Side-chain replacements in a minibinder against Marinoscillum 4-diphosphocytidyl-2C-methyl-D-erythritol synthase

The starting design is a helical minibinder of 71 residues that lays its second helix against a mostly helical patch on the target, 4-diphosphocytidyl-2C-methyl-D-erythritol synthase from Marinoscillum. All structures and binding effects described here are computed, and none comes from experiment.

Target sequence: MTNSKLDKPIVGGLLLAAGASSRLGQSKQLVEFDHQPLLRRTLQTLFHSHLNHTMTVLGARAQEHLAVIAHMATDTCINEAWEKGMGHSLKFGMLRLLEAQPALDGVLIAVCDQPFLTTAHIDGLLDQFAHSRHSIVASEYKGIQGVPAIFPQAHFGELMSIGDEAGARKVIAAHADQVILRHLEKGEVDLDTPEDLKHLRRKD

Starting binder sequence: DEEELLEEIKEMIEELIAEVKERLEEIARKIGKNDEEARKIYERLMFILLILPIMLFRIEDEMDERRRRRQ

Predicted complex (target, then binder):
């Protein structure tokens, strides 16, 4: 089931970027932080980590988003049924990722609307997963257990069974007493309001 | 018709998922007693619980495609 003899699990990244959210006349994926669209910035963060592979799920305004990341090291898939919800996009992306990389020990699920996510945090999750290969390793911020989170192979079926409008947090919540947590500084910050943008215009 | 058949297959898969989950709960008790055969069965059931939801997702996608063609 898992690759316990090689010391390093094989973990693929699944970046969920299919939603239609907009800020200031821009899709949320294209909102700039530190002079880069969030989508591109997040992919760079994942690329510099020890993830073995990345699948990016696009949907709403997919052609605009594809143009921003066309030169980057990620597989992409376009979920034309993105309107069904985040859970549908997660399941769609999981299927495409497993078809491309069938021997994964785990999947790291991420979103592009956490501007303070760092490569160091991703690598911290990967290190914790390497020591507890049968456990969900999730991020914690402001009392929330959420993404980015690594799901071991034993939970892939659970991910494929969530409702179309659910998210990865539903699976995390179902195992809350067994989940291994790593704090993500400012992980709760989201670009949903103009007030959030005011706070992010500073250097930090 | 074909759409009705897909609905029937979907329901059968949903029932199978429920049955496999029940069996998994039964087997989990035996793993706590260091039963190696129970552990092997558990692993096989977990693999089935990946495959059946994948099949369900593909069937639902086919049903949605058929609905779109009718509009």
């Amino acid at each position: 089931m898992t690759n316990s003899k090689l010391d390093k699990p094989i973990v693929g990244g699944l970046l969920l970027a299919a939603g239609a959210s907009s800020r200031l006349g821009q899709s949320k994926q294209l909102v700039e932080f530190d002079h880069q669209p969030l989508l591109r910035r997040t992919l760079q963060t994942l690329f510099h980590s020890h993830l073995n592979h990345t699948m990016t799920v696009l949907g709403a305004r997919a052609q605009e988003h594809l143009a921003v990341i066309a030169h980057m090291a990620t597989d992409t898939c376009i979920n034309e049924a993105w309107e069904k919800g985040m859970g549908h996009s997660l399941k769609f992306g999981m299927l495409r990722l497993l078809e491309a990389q069938p021997a994964l020990d785990g999947v790291l699920i991420a979103v592009c609307d956490q501007p303070f996510l760092t490569t160091a945090h991703i690598d911290g999750l990967l290190d914790q997963f390497a020591h507890s290969r049968h456990s969900i390793v999730a991020s914690e911020y402001k009392g929330i257990q959420g993404v980015p989170a690594i799901f071991p192979q034993a939970h892939f079926g659970e991910l494929m069974s969530i409702g179309d409008e659910a998210g990865a947090r539903k699976v995390i919540a179902a195992h809350a007493d067994q989940v291994i947590l790593r704090h993500l500084e400012k992980g709760e910050v989201d670009l949903d309001t103009p007030e959030d943008l005011k706070h992010l215009r500073r250097k930090d | 018709d074909e759409e009705e058949l897909l609905e029937e297959i979907k329901e059968m898969i949903e029932e199978l998922i429920a049955e496999v989950k029940e069996r998994l709960e039964e087997i989990a008790r035996k793993i706590g007693k260091n039963d190696e055969e129970a552990r092997k069965i558990y692993e096989r059931l977990m693999f089935i619980l990946l495959i059946l939801p994948i099949m369900l997702f593909r069937i639902e996608d086919e049903m949605d495609e058929r609905r779109r063609r009718r509009q």

At the centre of the interface, binder Phe57 rests among target His88, Lys91, Phe92, Leu95 and Met160. To one side, binder Pro53 and Ile54 meet target Met160, binder Leu50 lies against target Phe156 and Gly157, and binder Met46 reaches target Ala154. To the other, binder Arg58 lies along target Leu95 and forms a salt bridge with target Glu99, while binder Asp64 pairs with target Lys84. Every replacement is made in the binder, and each mutant is built on and compared with the working design, meaning the best one so far.

The first mutant, p.Pro53Gln/p.Glu65Arg, replaces the proline against target Met160 and a glutamate with no lasting target contact. Predicted binding is essentially unchanged, and the starting design is kept. Gln53 touches target Met160 and Ser161, Arg65 finds no partner, and binder Ile54 loses its packing against Met160. The gain and the loss may offset each other.

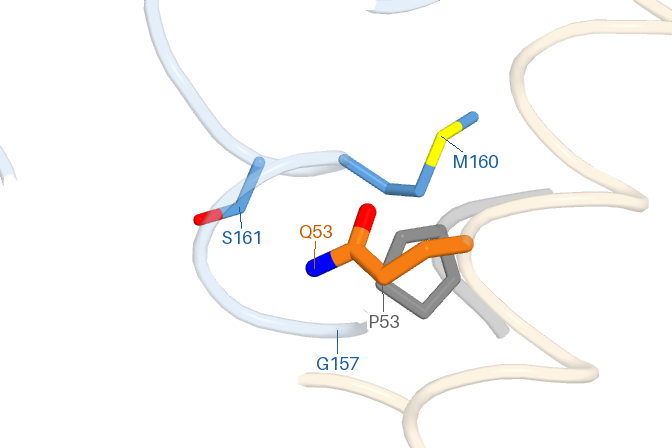
The p.Pro53Gln site, with the old side chain in gray, the new one in orange, and target Gly157, Met160 and Ser161 in blue. Throughout, dashed lines are the polar contacts of just the one model drawn; the text follows the consensus of the predictions, so the two can differ.

In p.Met46Leu/p.Asp61Leu, leucines take the places of the methionine on target Ala154 and an aspartate that has no steady partner on the target. The pair is predicted to strengthen binding, and this mutant becomes the working design. Leu46 only grazes Ala154, but Leu61 settles against target Phe92, and binder Arg68 gains a salt bridge to target Glu80. A nonpolar side chain one turn beyond binder Phe57 plausibly extends the hydrophobic interface, although neither replacement is tested alone.

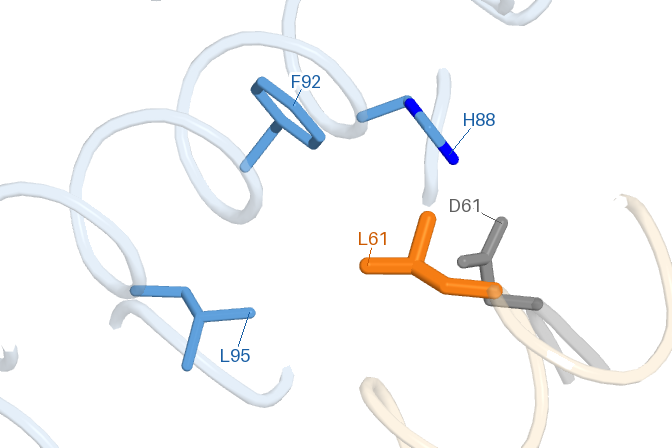
The p.Asp61Leu site with target His88, Phe92 and Leu95.

The mutant p.Ile9Glu/p.Leu49Gln alters an isoleucine in the first helix, which does not engage the target, and a leucine that brushes target Gly157. It is predicted to weaken binding and is set aside. The new residues have the same contacts as the old, while packing against Gly157 passes from binder Leu50 to Pro53. These contacts do not explain the result. One possibility is that a charge at position 9 disturbs packing between the binder's own helices.

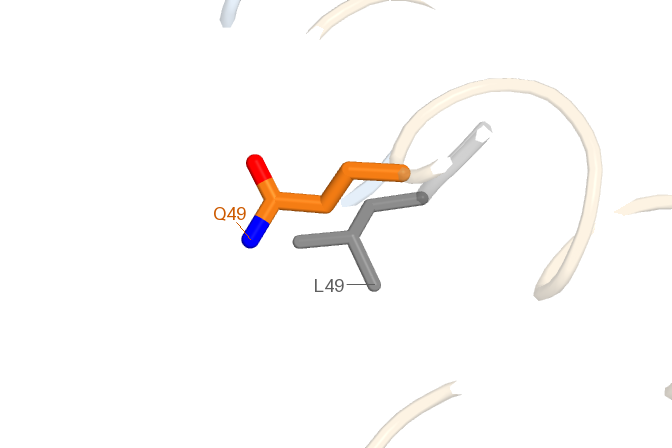
The old and new binder side chains of p.Leu49Gln.

With p.Leu50Phe/p.Ile54Leu, the leucine on target Phe156 and Gly157 becomes aromatic, and the isoleucine on target Met160 becomes its isomer. Weaker binding is predicted, so neither replacement is kept. Phe50 meets target Leu98 and Phe156 but leaves Gly157, and Leu54 spreads over target Leu95, Leu98 and Met160. Meanwhile, binder Arg58 loses its salt bridge to target Glu99. The new shapes may shift the helix enough to cost more than the added packing returns.

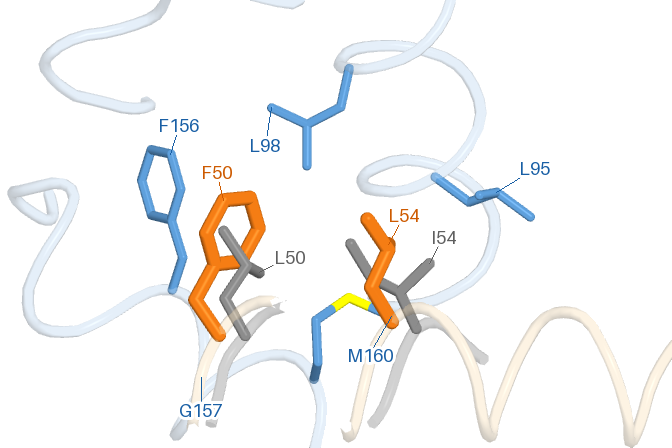
The p.Leu50Phe/p.Ile54Leu sites with target Leu95, Leu98, Phe156, Gly157 and Met160.

Next, p.Leu50Gln/p.Arg68Tyr changes the same leucine on target Phe156 and Gly157, together with the arginine paired with target Glu80. This combination is predicted to weaken binding, and the working design stands. Gln50 hydrogen-bonds to the backbone of target Ala154, Phe156 and Gly157 and leans on Ala154, while binder Pro53 picks up Gly157. Tyr68 makes no steady contact. An amide must shed water to form such bonds, so they may not repay the loss of leucine's packing, and the missing salt bridge could also contribute.

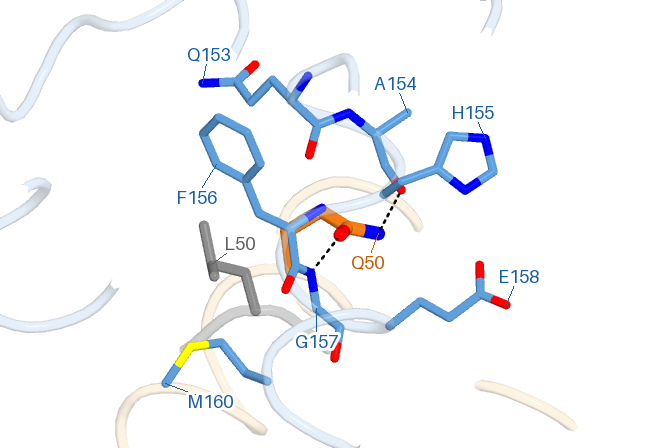
The p.Leu50Gln site with nearby target residues, including Ala154, Phe156 and Gly157.

The mutant p.Leu50Val/p.Phe57Met shortens the side chain on target Phe156 and Gly157 and replaces the ring lying among target His88, Lys91, Phe92, Leu95 and Met160. Binding is predicted to weaken greatly, and the mutant is dropped. Val50 retains only Phe156, and Met57 keeps all the ring's partners except Met160. Binder Ile54 also leaves Met160, turning to target Leu95 and Leu98. Poorer coverage of Gly157 and Met160 is a likely cause, and a flexible methionine may fill the central site less well than a rigid ring.

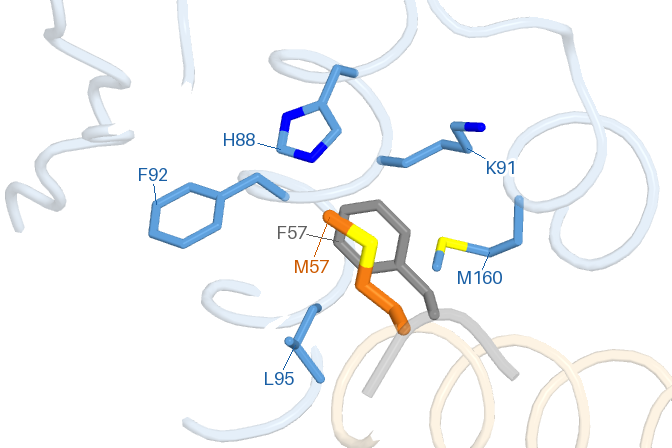
The p.Phe57Met site with target His88, Lys91, Phe92, Leu95 and Met160.

In p.Arg58Lys/p.Leu61Phe, the residues replaced are the arginine that touches target Leu95 and Glu99 and the leucine on target Phe92. The replacements are predicted to weaken binding and are not carried forward. Lys58 still lies along Leu95 but forms no salt bridge. Phe61 contacts target His88 as well as Phe92, and binder Leu46 sits more firmly on target Ala154. Lysine keeps the charge but lacks the reach and broad guanidinium group of arginine, and the extra packing apparently does not compensate.

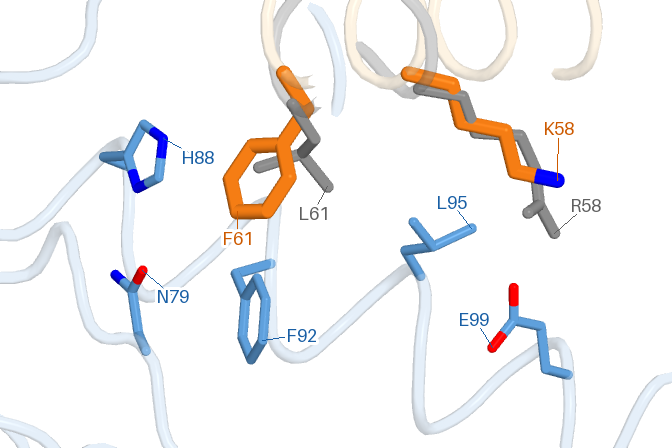
The p.Arg58Lys/p.Leu61Phe sites with target Asn79, His88, Phe92, Leu95 and Glu99.

The pair p.Leu46Phe/p.Arg68Asp enlarges the residue grazing target Ala154 and reverses the charge of the one bridged to target Glu80. A large loss of binding is predicted, leaving the working design in place. Phe46 rests on Ala154, and Asp68 has no stable partner. Binder Leu50 trades target Gly157 for Gln153, while binder Pro53 takes up Gly157. Repulsion between Asp68 and Glu80, displacement of the helix by the bulky ring, or both could be responsible.

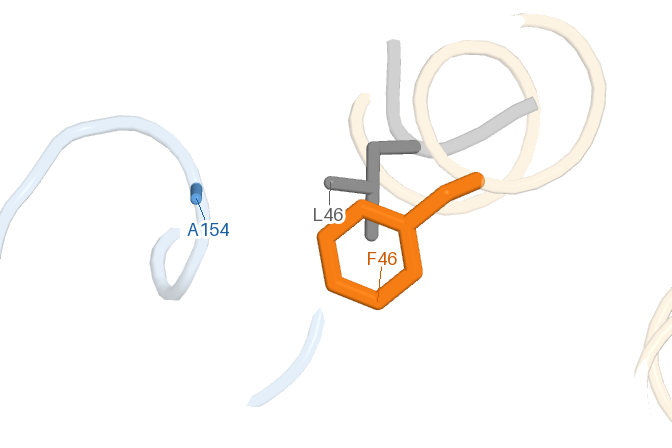
The p.Leu46Phe site with target Ala154.

The mutant p.Phe57Glu/p.Arg58Asn puts an acid in place of the ring among target His88, Lys91, Phe92, Leu95 and Met160, and a short amide in place of the arginine on target Leu95 and Glu99. It is predicted to weaken binding severely and is discarded. The binder can no longer be placed reliably on the target, so no new contacts can be assigned. A charge probably suits the largely nonpolar central site poorly, and asparagine cannot supply the salt bridge.

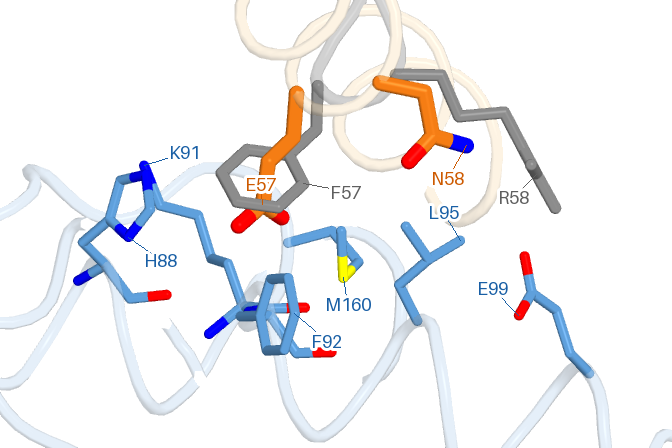
The p.Phe57Glu/p.Arg58Asn mutant laid onto the working design's pose, with target His88, Lys91, Phe92, Leu95, Glu99 and Met160.

In p.Leu49Ala/p.Phe57Gln, the leucine brushing target Gly157 is trimmed, and the central ring against target Phe92, Met160 and their neighbours becomes a neutral amide. Predicted binding is much weaker, and the mutant is not retained. Its bound position is too uncertain to describe. Since binder Arg58 remains and no charge is added, loss of the ring's nonpolar surface is a plausible cause, though the alanine may share in the effect.

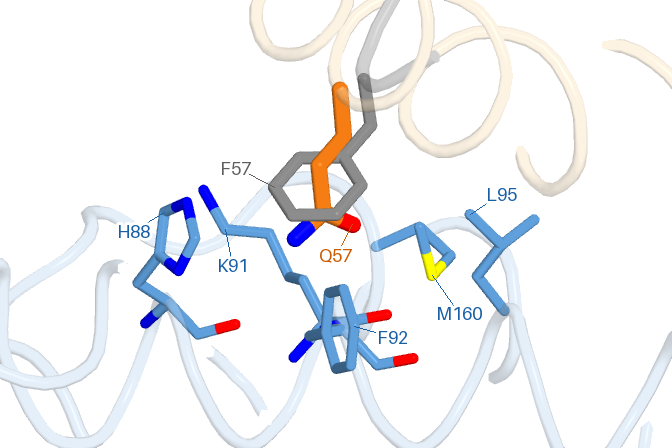
The p.Phe57Gln replacement laid onto the working design's pose, with target His88, Lys91, Phe92, Leu95 and Met160.

With p.Leu49Arg/p.Pro53Gln, long polar side chains replace the leucine brushing target Gly157 and the proline on target Met160. Together they are predicted to strengthen binding, and both enter the working design. Arg49 hydrogen-bonds to target Ser161, and Gln53 lies across Gly157, Met160 and Ser161. Binder Leu46 closes onto target Ala154, while the bridge from binder Arg68 to target Glu80 disappears. Polar groups seem to suit this edge of the site, and removing a proline may steady the helix. Gln53 brought no gain earlier, which points to Arg49 or the combination, but the earlier mutant differed at other positions too.

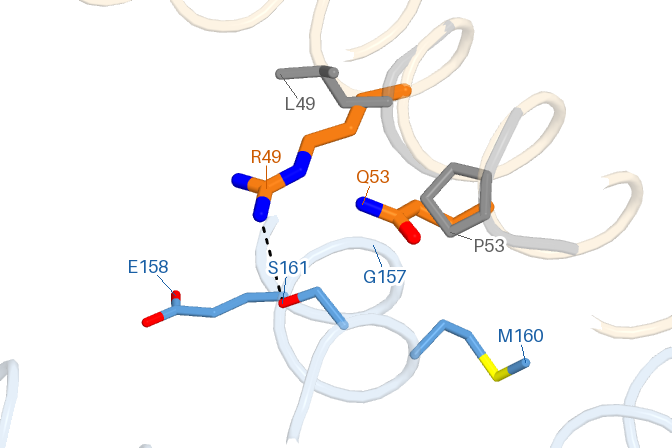
The p.Leu49Arg/p.Pro53Gln sites with target Gly157, Glu158, Met160 and Ser161.

The mutant p.Phe57Ser/p.Leu61Thr puts small hydroxyl-bearing residues in place of the central ring and the leucine that shares target Phe92 with it. This is predicted to weaken binding sharply, and neither change is adopted. No dependable model of the complex emerges. Serine and threonine are probably too small and polar to cover the hydrophobic surface around target Phe92 and Leu95.

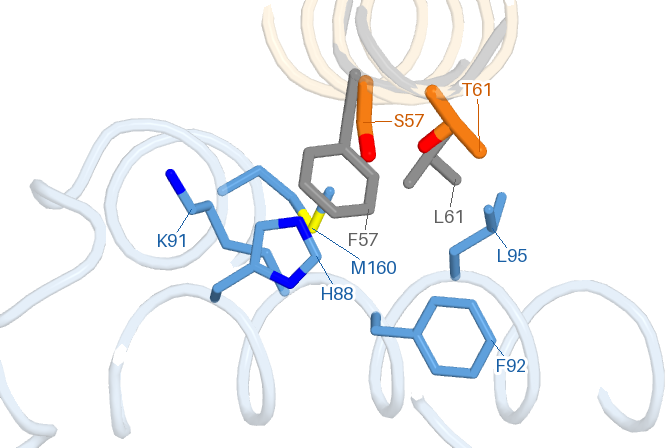
The p.Phe57Ser/p.Leu61Thr mutant laid onto the working design's pose, with target His88, Lys91, Phe92, Leu95 and Met160.

In p.Glu3Asp/p.Phe47Arg, one residue changes in each helix, and neither original has a steady target contact. Binding is predicted to stay about the same, so the working design is kept. Asp3 remains unengaged, Arg47 just reaches target Gln153, and binder Leu50 adds target Leu98. Both replaced positions seem too peripheral to matter much.

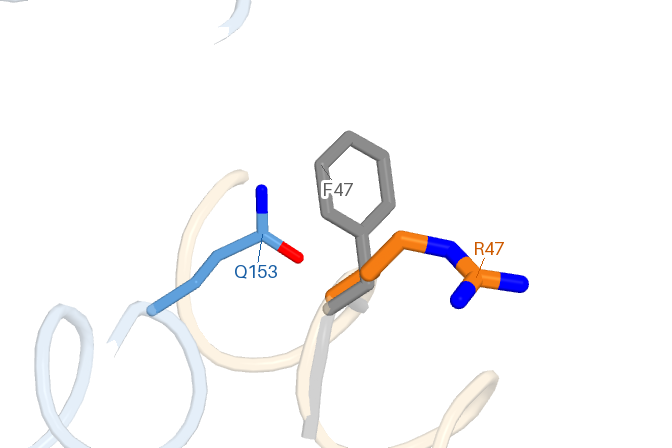
The p.Phe47Arg site with target Gln153.

The mutant p.Glu36Pro/p.Arg68Lys replaces a glutamate with no target partner and the arginine that no longer pairs with target Glu80. No appreciable change in binding is predicted, and the replacements are left out. Neither new residue engages the target. Proline often disrupts helices, but position 36 lies near the start of the second helix, where it is probably easier to accommodate.

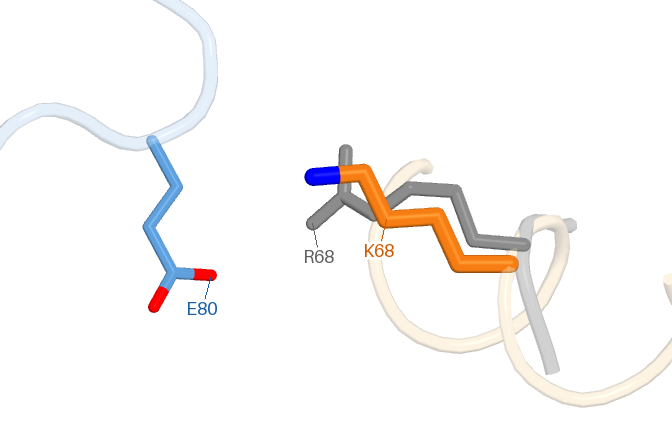
The p.Arg68Lys site with target Glu80.

The pair p.Tyr42Arg/p.Ile54Met changes a tyrosine without a lasting target contact and an isoleucine that now only skims target Leu95, Leu98 and Met160. Predicted binding holds roughly level, and the working design stays as it is. Arg42 finds no partner, whereas Met54 packs against all three of those target residues and binder Leu50 gains Leu98. The closer contact yields no evident benefit, perhaps because ordering a flexible methionine has its own cost.

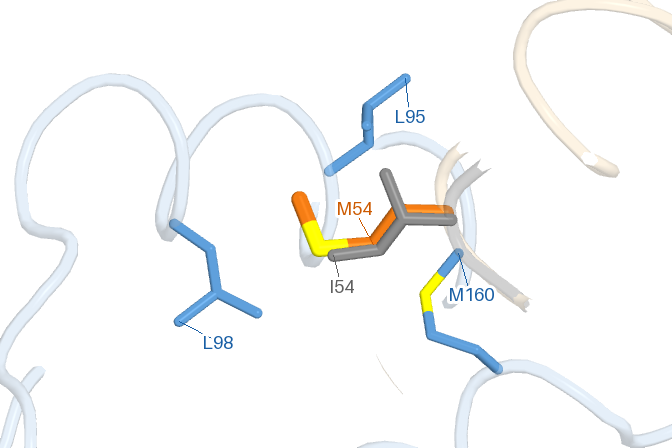
The p.Ile54Met site with target Leu95, Leu98 and Met160.

In p.Ile54Glu/p.Arg58Asn, an acid replaces the isoleucine skimming target Leu95, Leu98 and Met160, and an amide replaces the arginine on target Leu95 and Glu99. The mutant is predicted to weaken binding greatly and is rejected. Its placement on the target is unresolved. Glu54 would probably face nonpolar side chains close to the acidic Glu99, which would also have lost its positive partner.

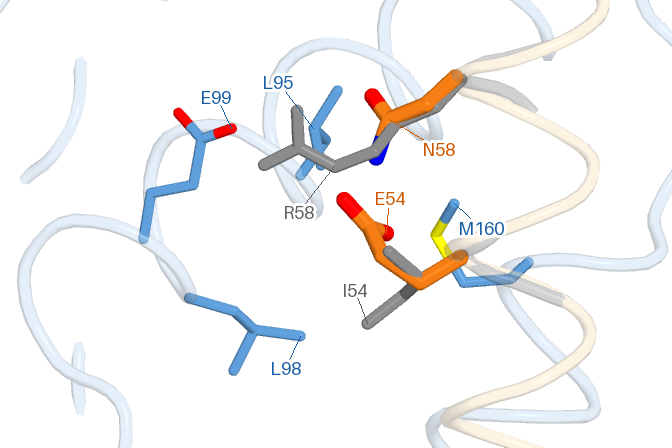
The p.Ile54Glu/p.Arg58Asn mutant laid onto the working design's pose, with target Leu95, Leu98, Glu99 and Met160.

The best design overall is p.Met46Leu/p.Leu49Arg/p.Pro53Gln/p.Asp61Leu. It is predicted to bind far more strongly than the starting design, and its interface is modelled with confidence.

Final binder sequence: DEEELLEEIKEMIEELIAEVKERLEEIARKIGKNDEEARKIYERLLFIRLILQIMLFRIELEMDERRRRRQ

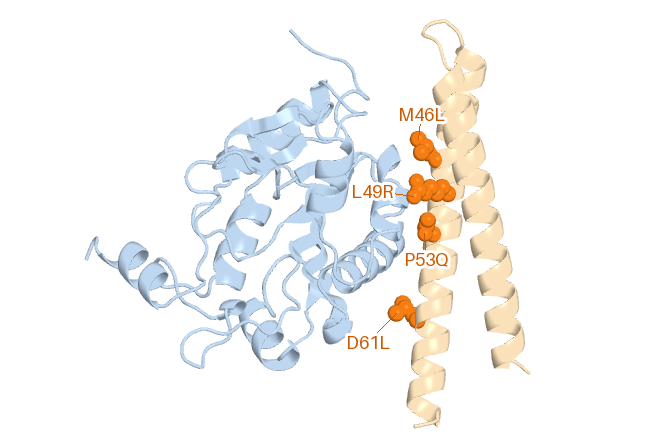
The whole final complex, with the target in pale blue, the binder in pale orange, and side chains that differ from the start as orange spheres.

For this target, the predictions favor a helix with a hydrophobic stripe and polar borders. On the binder, the stripe centres on an aromatic Phe57 set among target His88, Lys91, Phe92, Leu95 and Met160. Leucines extend it at position 61 against target Phe92, at 50 against target Phe156 and Gly157, and at 46 against target Ala154, with isoleucine or methionine alongside at 54. At the borders, the favored design has Arg58 paired with target Glu99, and Arg49 and Gln53 beside target Ser161. It also retains the bridge from Asp64 to target Lys84, whose contribution is untested.

The predictions disfavor mutants that lose the ring at binder position 57, shorten Arg58, exchange Leu50 for a larger, smaller or polar residue, put a bulky ring at 46, or place an acid at 54 or 68. Because the replacements come in pairs, these assignments are inferences, best supported at positions 50, 57 and 58, where several mutants agree. Added packing is not favored when it comes at the expense of the salt bridge to target Glu99.